Our starting design was a 76-residue minibinder set against a FAS1-like dehydratase domain-containing protein from Thermogemmatispora.

The target sequence: MDLSTIELPDVTFTVEQVKAAEFASALDTQLATEADGAALVPIGMVFFVLCRDSATIFERLGVRWDRALFGGVRLEYTRQVRAGEQLVARSRFLSYRERPSAEGRLGILELETCYSASDGQLVLREVSTLIARGGLELS

The starting binder: GKYPLRIVSYGKNFYALFKSEDALSPTKLTEKQMALLEKYGIRPPSVSKETFERMAAAAENNDLEFDFDFDYEIEN

Backbone model:
């Protein structure tokens, strides 16, 4: 399987304040607001619960849920995300590599997602590390 | 800014390994935080003590690219 042939559809979504508040509560805090009263989404946890989750990505890769792990994320903001705003998420795979493990192989993927506002300006670039126990079947 | 974050399972706890100007890493996740990750199906890999210590040192030095060449121990 060539990663460049796997297509992840663009997703247009509205940032849910309820989910943002859930993450703020888990951080023992409240949503921050800007001077105009717009609530801001907490940095760090927003994307796998707001738009895309690892289960959907692993399903597209043909990876069973019981072999799917989340290894981390890197986030680069141009501004903070606001609750209630509409974003478009566009994703592509950056890399895949395999590593030996006690139980065979680990497949390690990097997935880039760029979130743009309705006017087309980039708001956030996210690079997630996804791990597939047993690797991907590449053919 | 740039915000690298790794989440690993070590022992019976989840740990966040991140770059922050004001916080020490690694940071043990609270029960609320673990429950939230489990609710959304986010399962961090288990790591050995040696791997955990190396990742924590990399995060403390603001190394934005964590090395995944370490041995992972993963429950199935």
């Amino acid at each position: 399987m060539d990663l460049s042939t796997i297509e992840l559809p663009d997703v247009t979504f509205t940032v849910e304040q309820v989910k943002a508040a859930e993450f703020a509560s888990a951080l023992d805090t409240q949503l921050a607001t800007e001077a105009d009263g717009a609530a801001l989404v907490p940095i760090g946890m927003v994307f796998f619960v707001l738009c895309r989750d690892s289960a959907t990505i692993f399903e597209r890769l043909g990876v069973r849920w019981d072999r799917a792990l989340f290894g981390g994320v890197r986030l680069e903001y141009t501004r903070q995300v606001r609750a209630g705003e509409q974003l478009v998420a566009r994703s592509r795979f950056l890399s895949y590599r395999e590593r030996p493990s006690a139980e065979g192989r680990l497949g390690i993927l990097e997935l880039e997602t760029c979130y743009s506002a309705s006017d087309g300006q980039l708001v956030l670039r996210e690079v997630s590390t996804l791990i597939a126990r047993g690797g991907l079947e590449l053919s | 800014g740039k915000y690298p974050l790794r989440i690993v399972s070590y022992g019976k706890n989840f740990y966040a390994l991140f770059k922050s100007e004001d916080a020490l890493s690694p940071t043990k996740l609270t029960e609320k935080q673990m429950a939230l990750l489990e609710k959304y199906g986010i399962r961090p890999p288990s790591v050995s003590k040696e791997t955990f210590e190396r990742m924590a040192a990399a995060a403390e030095n603001n190394d934005l690219e964590f090395d995944f060449d370490f041995d992972y121990e993963i429950e199935n």

Every structure and outcome here was computed, with no experiment behind it.

The binder's first strand paired with a target strand, Y3 and L5 making backbone hydrogen bonds to the target's L75 and V73. Its helix lay across target residues E22, F23, A26 and F48. The loop after that helix met the target's F70, and the tail reached toward the target's R97, L106 and R133. Each trial began from the best design so far.

## Trial 1: P4F

Predicted binding after P4F was far better than that of the starting design. Proline, in the first strand, had only grazed the target's V73 and R74, whereas phenylalanine rested against R74. Proline also fits strands poorly, so its removal may have mattered as much as the new ring. F4 was carried forward.

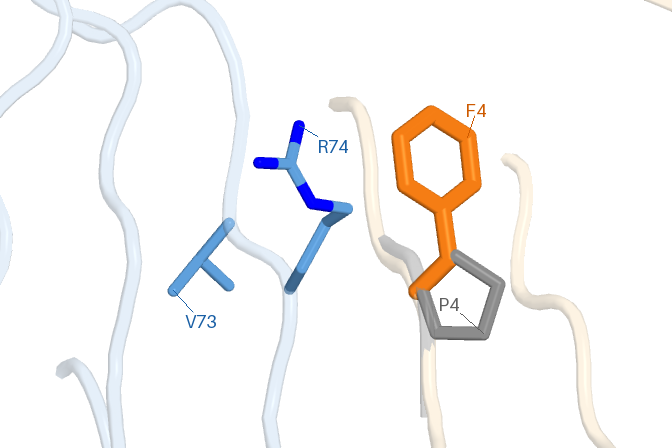
P4F beside target V73 and R74, with the old side chain gray, the new one orange and the target's residues blue. Each close-up shows one of several predicted models, with close polar atoms joined by dashes; the text counts only contacts that most of the models share.

## Trial 2: G1Q/F4Y/Y10K/Q33A

Modelling G1Q/F4Y/Y10K/Q33A suggested far poorer binding. Beforehand, the binder's G1 had bonded to the backbone of target Y77, F4 and Q33 had touched target R74 and A26, and Y10 had no steady partner. The variant could not be placed reliably on the target, so contacts cannot tell us which mutation did the damage. All were dropped.

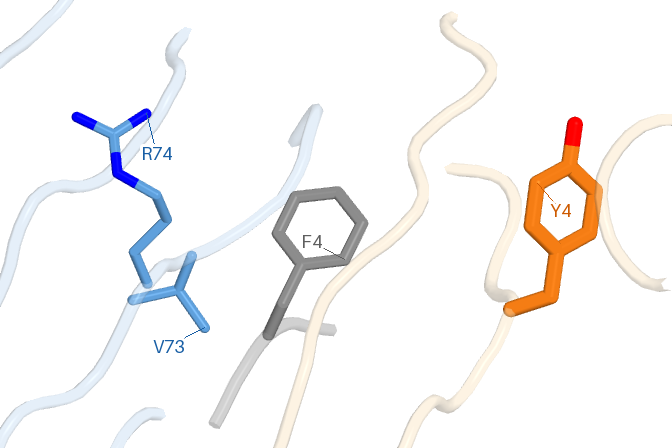
F4Y near target V73 and R74, with the variant laid onto the earlier design's pose.

## Trial 3: I7V/L36E

Next came I7V/L36E, and its predicted binding was far weaker than that of the best design so far. In the strand, I7 had met the target's F70, while valine met F47 instead. In the helix, L36 had covered target E22 and F23, but glutamate only brushed F48, and the salt bridge from binder K39 to E22 disappeared. An acid near E22 plausibly caused repulsion, though neither mutation was tested alone. Neither was kept.

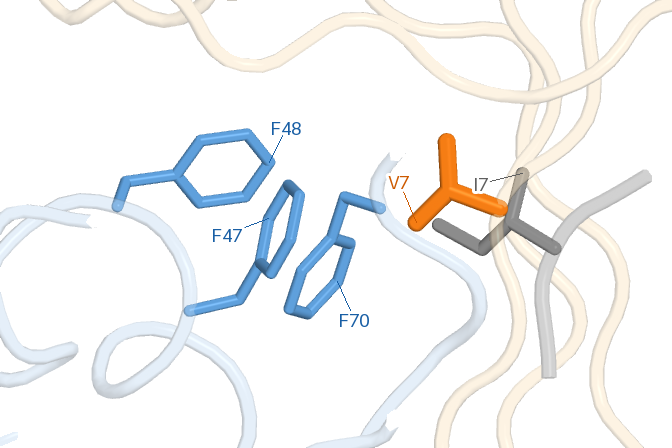
I7V with target F47, F48 and F70.

## Trial 4: K39I/D71F

Introduced into this binder, K39I/D71F was a predicted setback. In the tail, F71 settled against target R99, L106, I108 and I131, where aspartate had made little contact. But I39 gave up the helix's salt bridge to target E22, the pose shifted, and binder L36 and Y40 lost their hold on E22 too. The added hydrophobic contact apparently did not make up for this, and the pair was discarded.

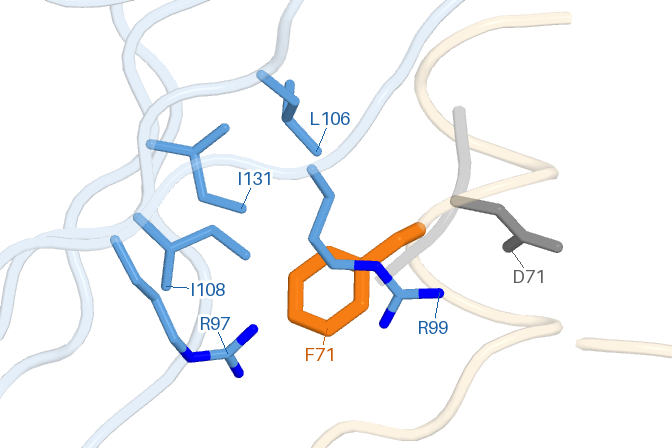
D71F among target R97, R99, L106, I108 and I131.

## Trial 5: L5N

L5N seemed, in the prediction, to hurt binding. Asparagine preserved the strand's backbone hydrogen bond to target V73 but lost leucine's side-chain contact with it. This single mutation suggests that pairing the backbones was only part of the job, and that a nonpolar side chain was needed against the valine as well. L5 stayed.

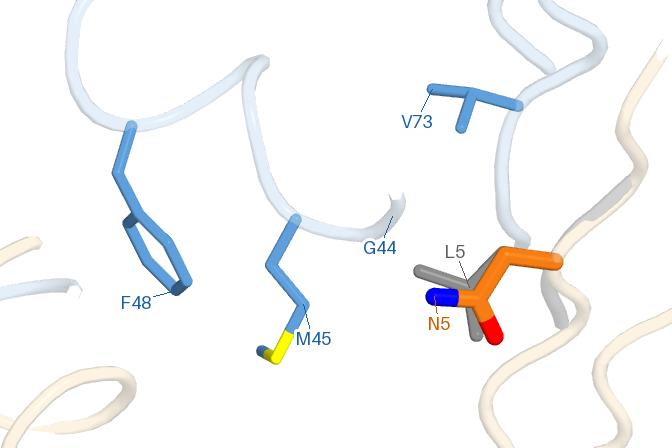
L5N with target G44, M45, F48 and V73.

## Trial 6: G1M/P26F/P45V/I74F

Computed binding after G1M/P26F/P45V/I74F was better than that of the best design so far. M1 retained the backbone bond to target Y77 and laid its side chain against Y77 and R79. Binder position 26, in the third strand, had no steady target contact either way. In the loop, V45 kept proline's contact with target L69 but lost G71 and I131, while position 74 in the tail still only skimmed the surface. No mutation can take the credit alone, and all four went forward.

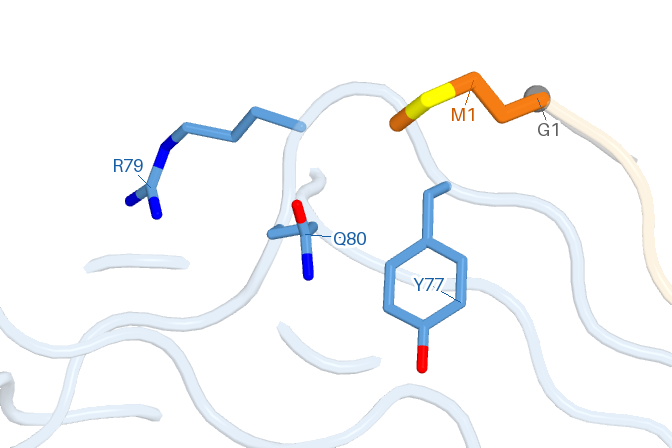
G1M beside target Y77, R79 and Q80.

## Trial 7: P44L

The calculation for P44L suggested essentially unchanged binding. Leucine leaned on the target's F70, which this loop proline had scarcely reached. Elsewhere, binder M1 lost target R79, and binder R43 gained contact with target L69 but lost its bond to W65 and approached the like-charged R133. Gains and losses may have cancelled, and P44 remained.

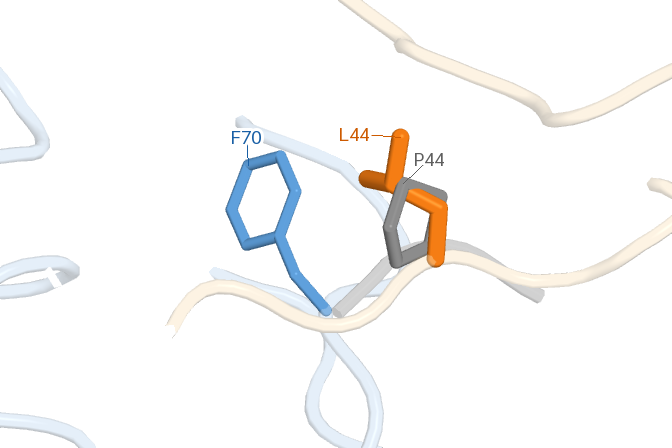
P44L next to target F70.

## Trial 8: F4W

For the F4W variant, predicted binding was on par with the best design so far. Tryptophan lay against target R74 just as phenylalanine had. Binder K32 and Y72 picked up contacts with target S25 and G71, but the larger ring brought no evident advantage and was not adopted.

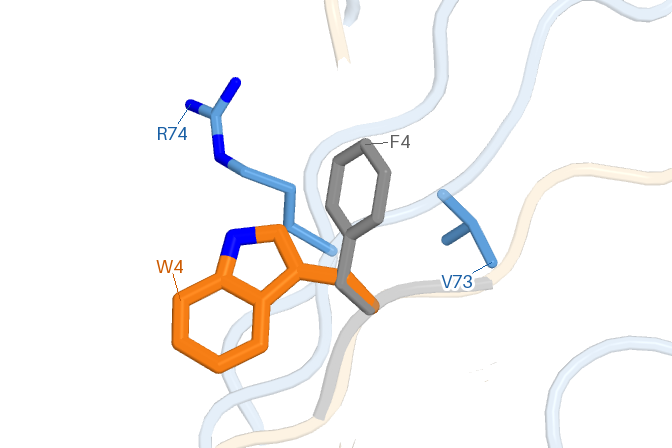
F4W with target V73 and R74.

## Trial 9: M1R/K2G/Y3D/L36R

Taken together, M1R/K2G/Y3D/L36R was a large setback for predicted binding. R1 lost the backbone bond to target Y77, G2 lost target E76, and D3 kept its backbone bond to target L75 without tyrosine's packing against I43 and Y77. In the helix, R36 formed a salt bridge with target E22, but binder K39 lost its own, and the pose moved. Stripping the strand of contacts is a likely cause, although R36 may have contributed. The set was rejected.

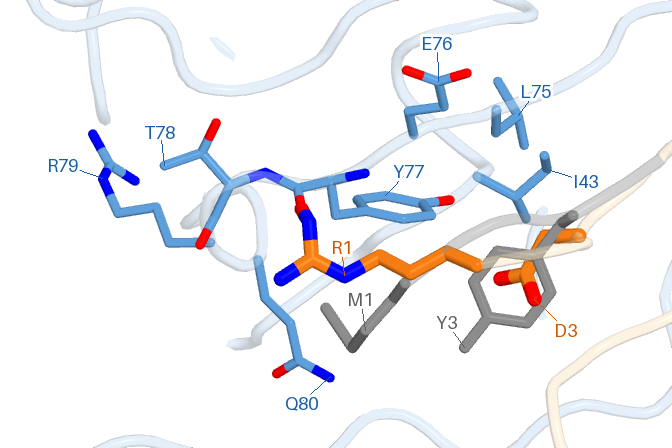
Y3D and M1R with target I43 and the stretch from L75 to Q80.

## Trial 10: I42Y

I42Y looked harmful to binding in the model. Just after the helix, isoleucine had nestled against the target's F48 and F70. Tyrosine kept F70 but traded F48 for V46, and binder I7 lost its own contact with F70. The longer, polar-tipped ring probably fitted this hydrophobic patch less well, so I42 was retained.

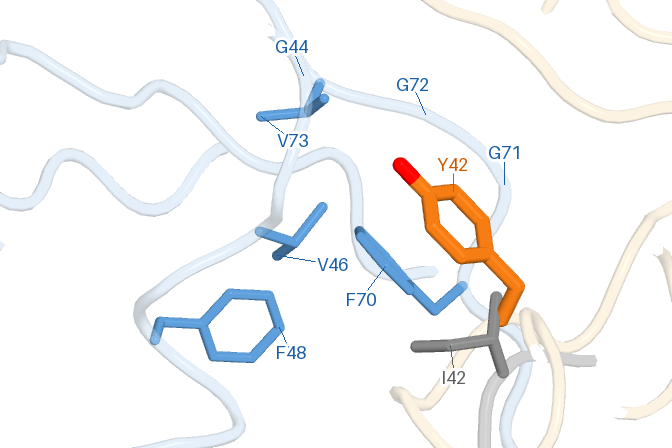
I42Y among target residues including V46, F48 and F70.

## Trial 11: V45A

Binding after V45A was predicted to be about level with the best design so far. Alanine still touched target L69, as valine had, and added a backbone hydrogen bond to target F70. This loop position appeared to tolerate a smaller side chain, but with no clear gain, V45 stayed.

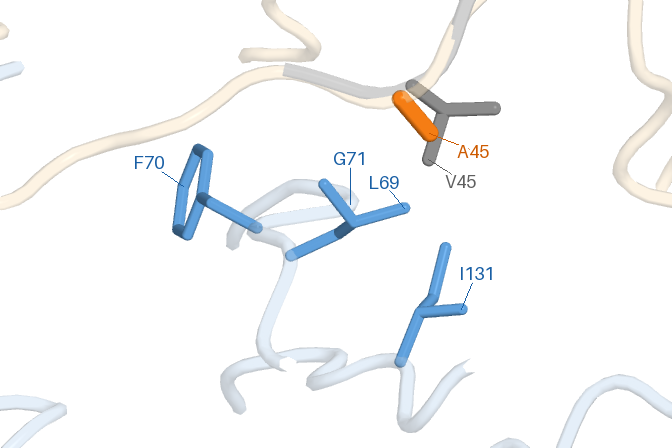
V45A with target L69, F70, G71 and I131.

## Trial 12: R43K

Modelling R43K pointed to little change in binding. Arginine had bonded to the backbone of target W65 and A68, while lysine bonded to that of D66 instead. Both kept the loop's backbone pairing with target F70. That shared bond and the shared positive charge may explain the tolerance. R43 was left in place.

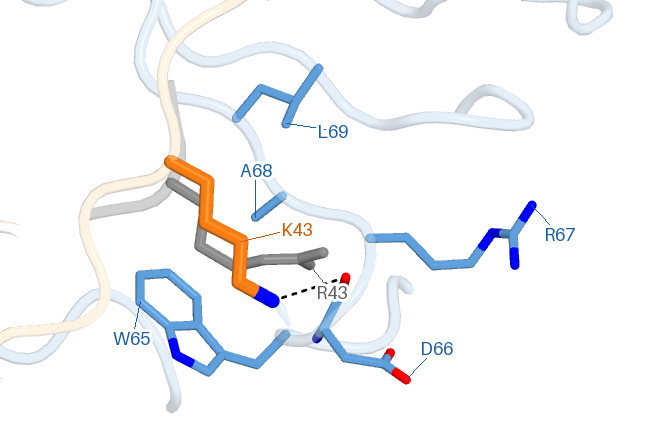
R43K beside the target stretch from W65 to L69.

## Trial 13: F4Q/Q33A

With F4Q/Q33A, computed binding was stronger than that of the best design so far. Glutamine at position 4 still lay along target R74, so that contact did not require an aromatic ring. In the helix, A33 gave up the hydrogen bond to the backbone of target A26, but binder T30 took over that role, and K32 bonded to the backbone of target S25. The smaller residue may have let its neighbours settle, though the two mutations were not separated. Both were carried forward.

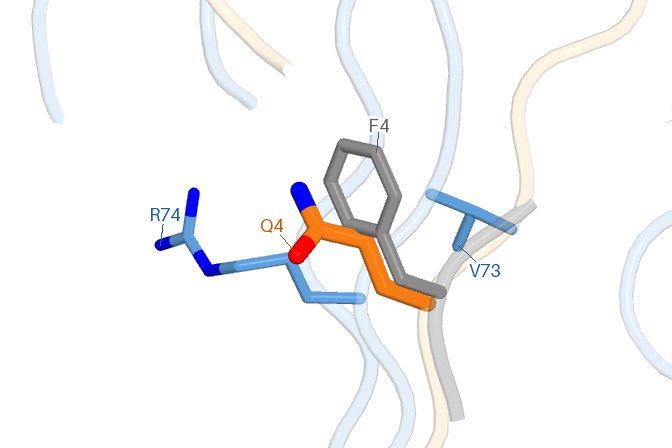
F4Q with target V73 and R74.

## Trial 14: M1G

Restoring glycine with M1G was a neutral change for predicted binding. The side-chain contacts with target Y77 and R79 vanished, while the backbone bond to Y77 survived. This suggests that methionine's side chain contributed little here, and it cautions us against crediting it for the gain in trial 6. The design kept M1.

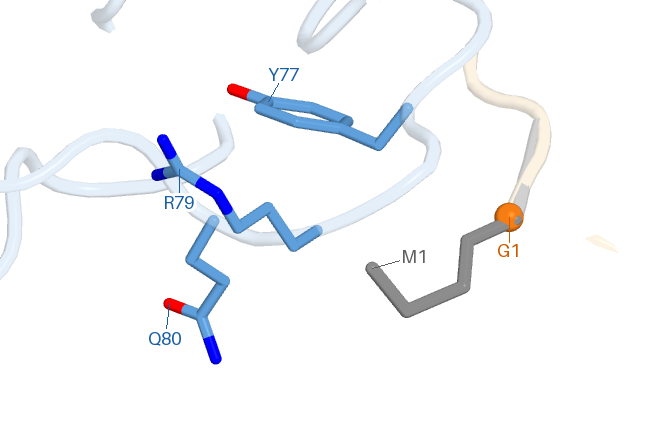
M1G beside target Y77, R79 and Q80.

## Trial 15: F74Q

F74Q appeared to help binding in the prediction. By this stage, the tail's F74 lay against target L69, L106 and R133. Glutamine exchanged those contacts for a backbone hydrogen bond to target R99. Binder E73 also gained a salt bridge with target R97, although binder D69 came near the like-charged target E110. A more polar tail seemingly suited these arginines, and Q74 was kept.

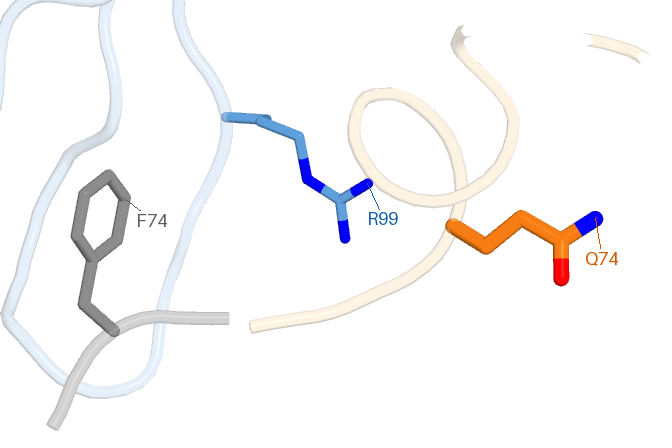
F74Q near target R99, with the old binder laid onto the new pose.

## Trial 16: I7D/K32H/Y72H/E75H

Expected binding after I7D/K32H/Y72H/E75H was worse than that of the best design so far. D7 lost target F48 and put a charge against target F70, while H32 lost lysine's hydrogen bonding to target S25. In the tail, H72 surrendered tyrosine's contacts with target G71 and I131 and its bond to R99, and position 75 remained peripheral. Other tail contacts formed, including a salt bridge from binder D69 to target R97 in place of E73's. Any of the losses could have mattered, and the set was dropped.

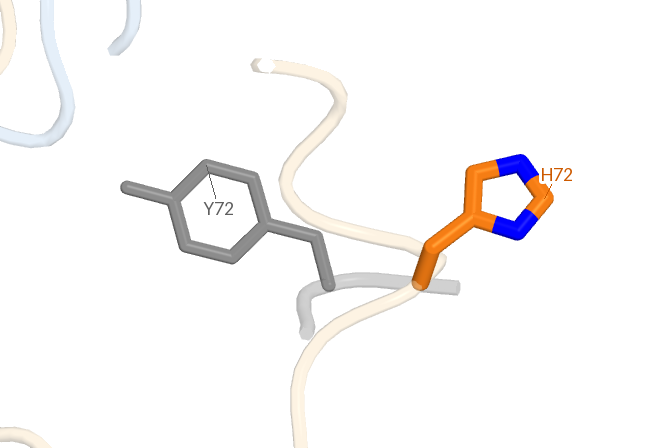
Y72H, with the old binder laid onto the new pose and no target residue near enough to draw.

## Trial 17: T30I/K32R/E75Q/N76D

The calculation for T30I/K32R/E75Q/N76D suggested far poorer binding. Isoleucine, lacking threonine's hydroxyl, lost the bond to target A26, and R32 touched A26 but let go of target S25. Tail positions 75 and 76 lost their faint contact with target R99 and P100. The pose shifted, separating binder L37 from target F48 and costing Y40 its bond to target E22 and its contact with F23. Loosening the start of the helix may have unseated the rest, though the tail mutations cannot be excluded. None was kept.

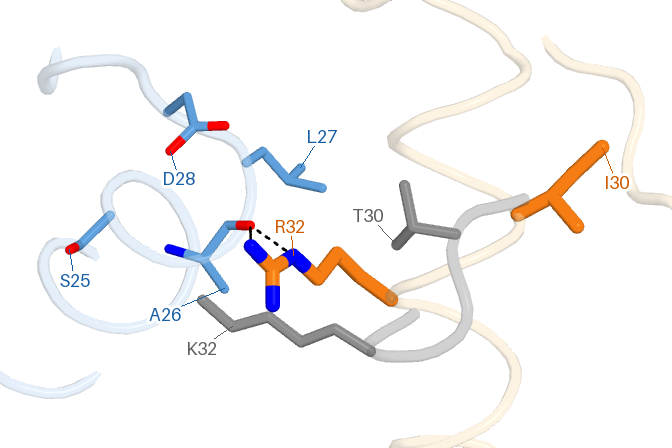
K32R and T30I with target S25, A26, L27 and D28.

## The resulting design

The best design overall came from trial 15, and its predicted binding was far better than the start's, with a confidently modelled interface. It carried G1M/P4Q/P26F/Q33A/P45V/I74Q.

Its sequence: MKYQLRIVSYGKNFYALFKSEDALSFTKLTEKAMALLEKYGIRPVSVSKETFERMAAAAENNDLEFDFDFDYEQEN

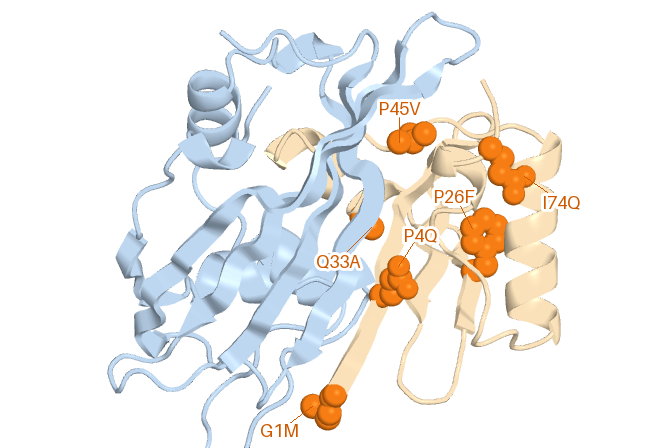
The whole final complex, with the target pale blue, the binder pale orange and side chains that differ from the start as orange spheres.

## What the target wants

The predictions favored a binder strand paired with the target's V73, L75 and Y77, with tyrosine at binder position 3 and a nonpolar leucine at 5. Position 4 accepted phenylalanine, tryptophan or glutamine against target R74. Aliphatic side chains at binder positions 5, 7, 37 and 42 covered the target's patch around F48 and F70.

Along the helix, the favored designs held L36, K39 and Y40 around target E22 and F23, with T30 and K32 donating hydrogen bonds to the target backbone at A26 and S25. Binder positions 1, 43, 44 and 45 tolerated the single substitutions tried. The tail did best with polar Q74 and acidic E73 facing target R99 and R97, and with Y72 against target G71 and I131.

The predictions argued against proline at binder position 4, asparagine at 5 and tyrosine at 42. Less certainly, because the mutations came in groups, they also argued against acids at 3, 7 or 36, and against giving up the helix's polar links to target E22, S25 and A26.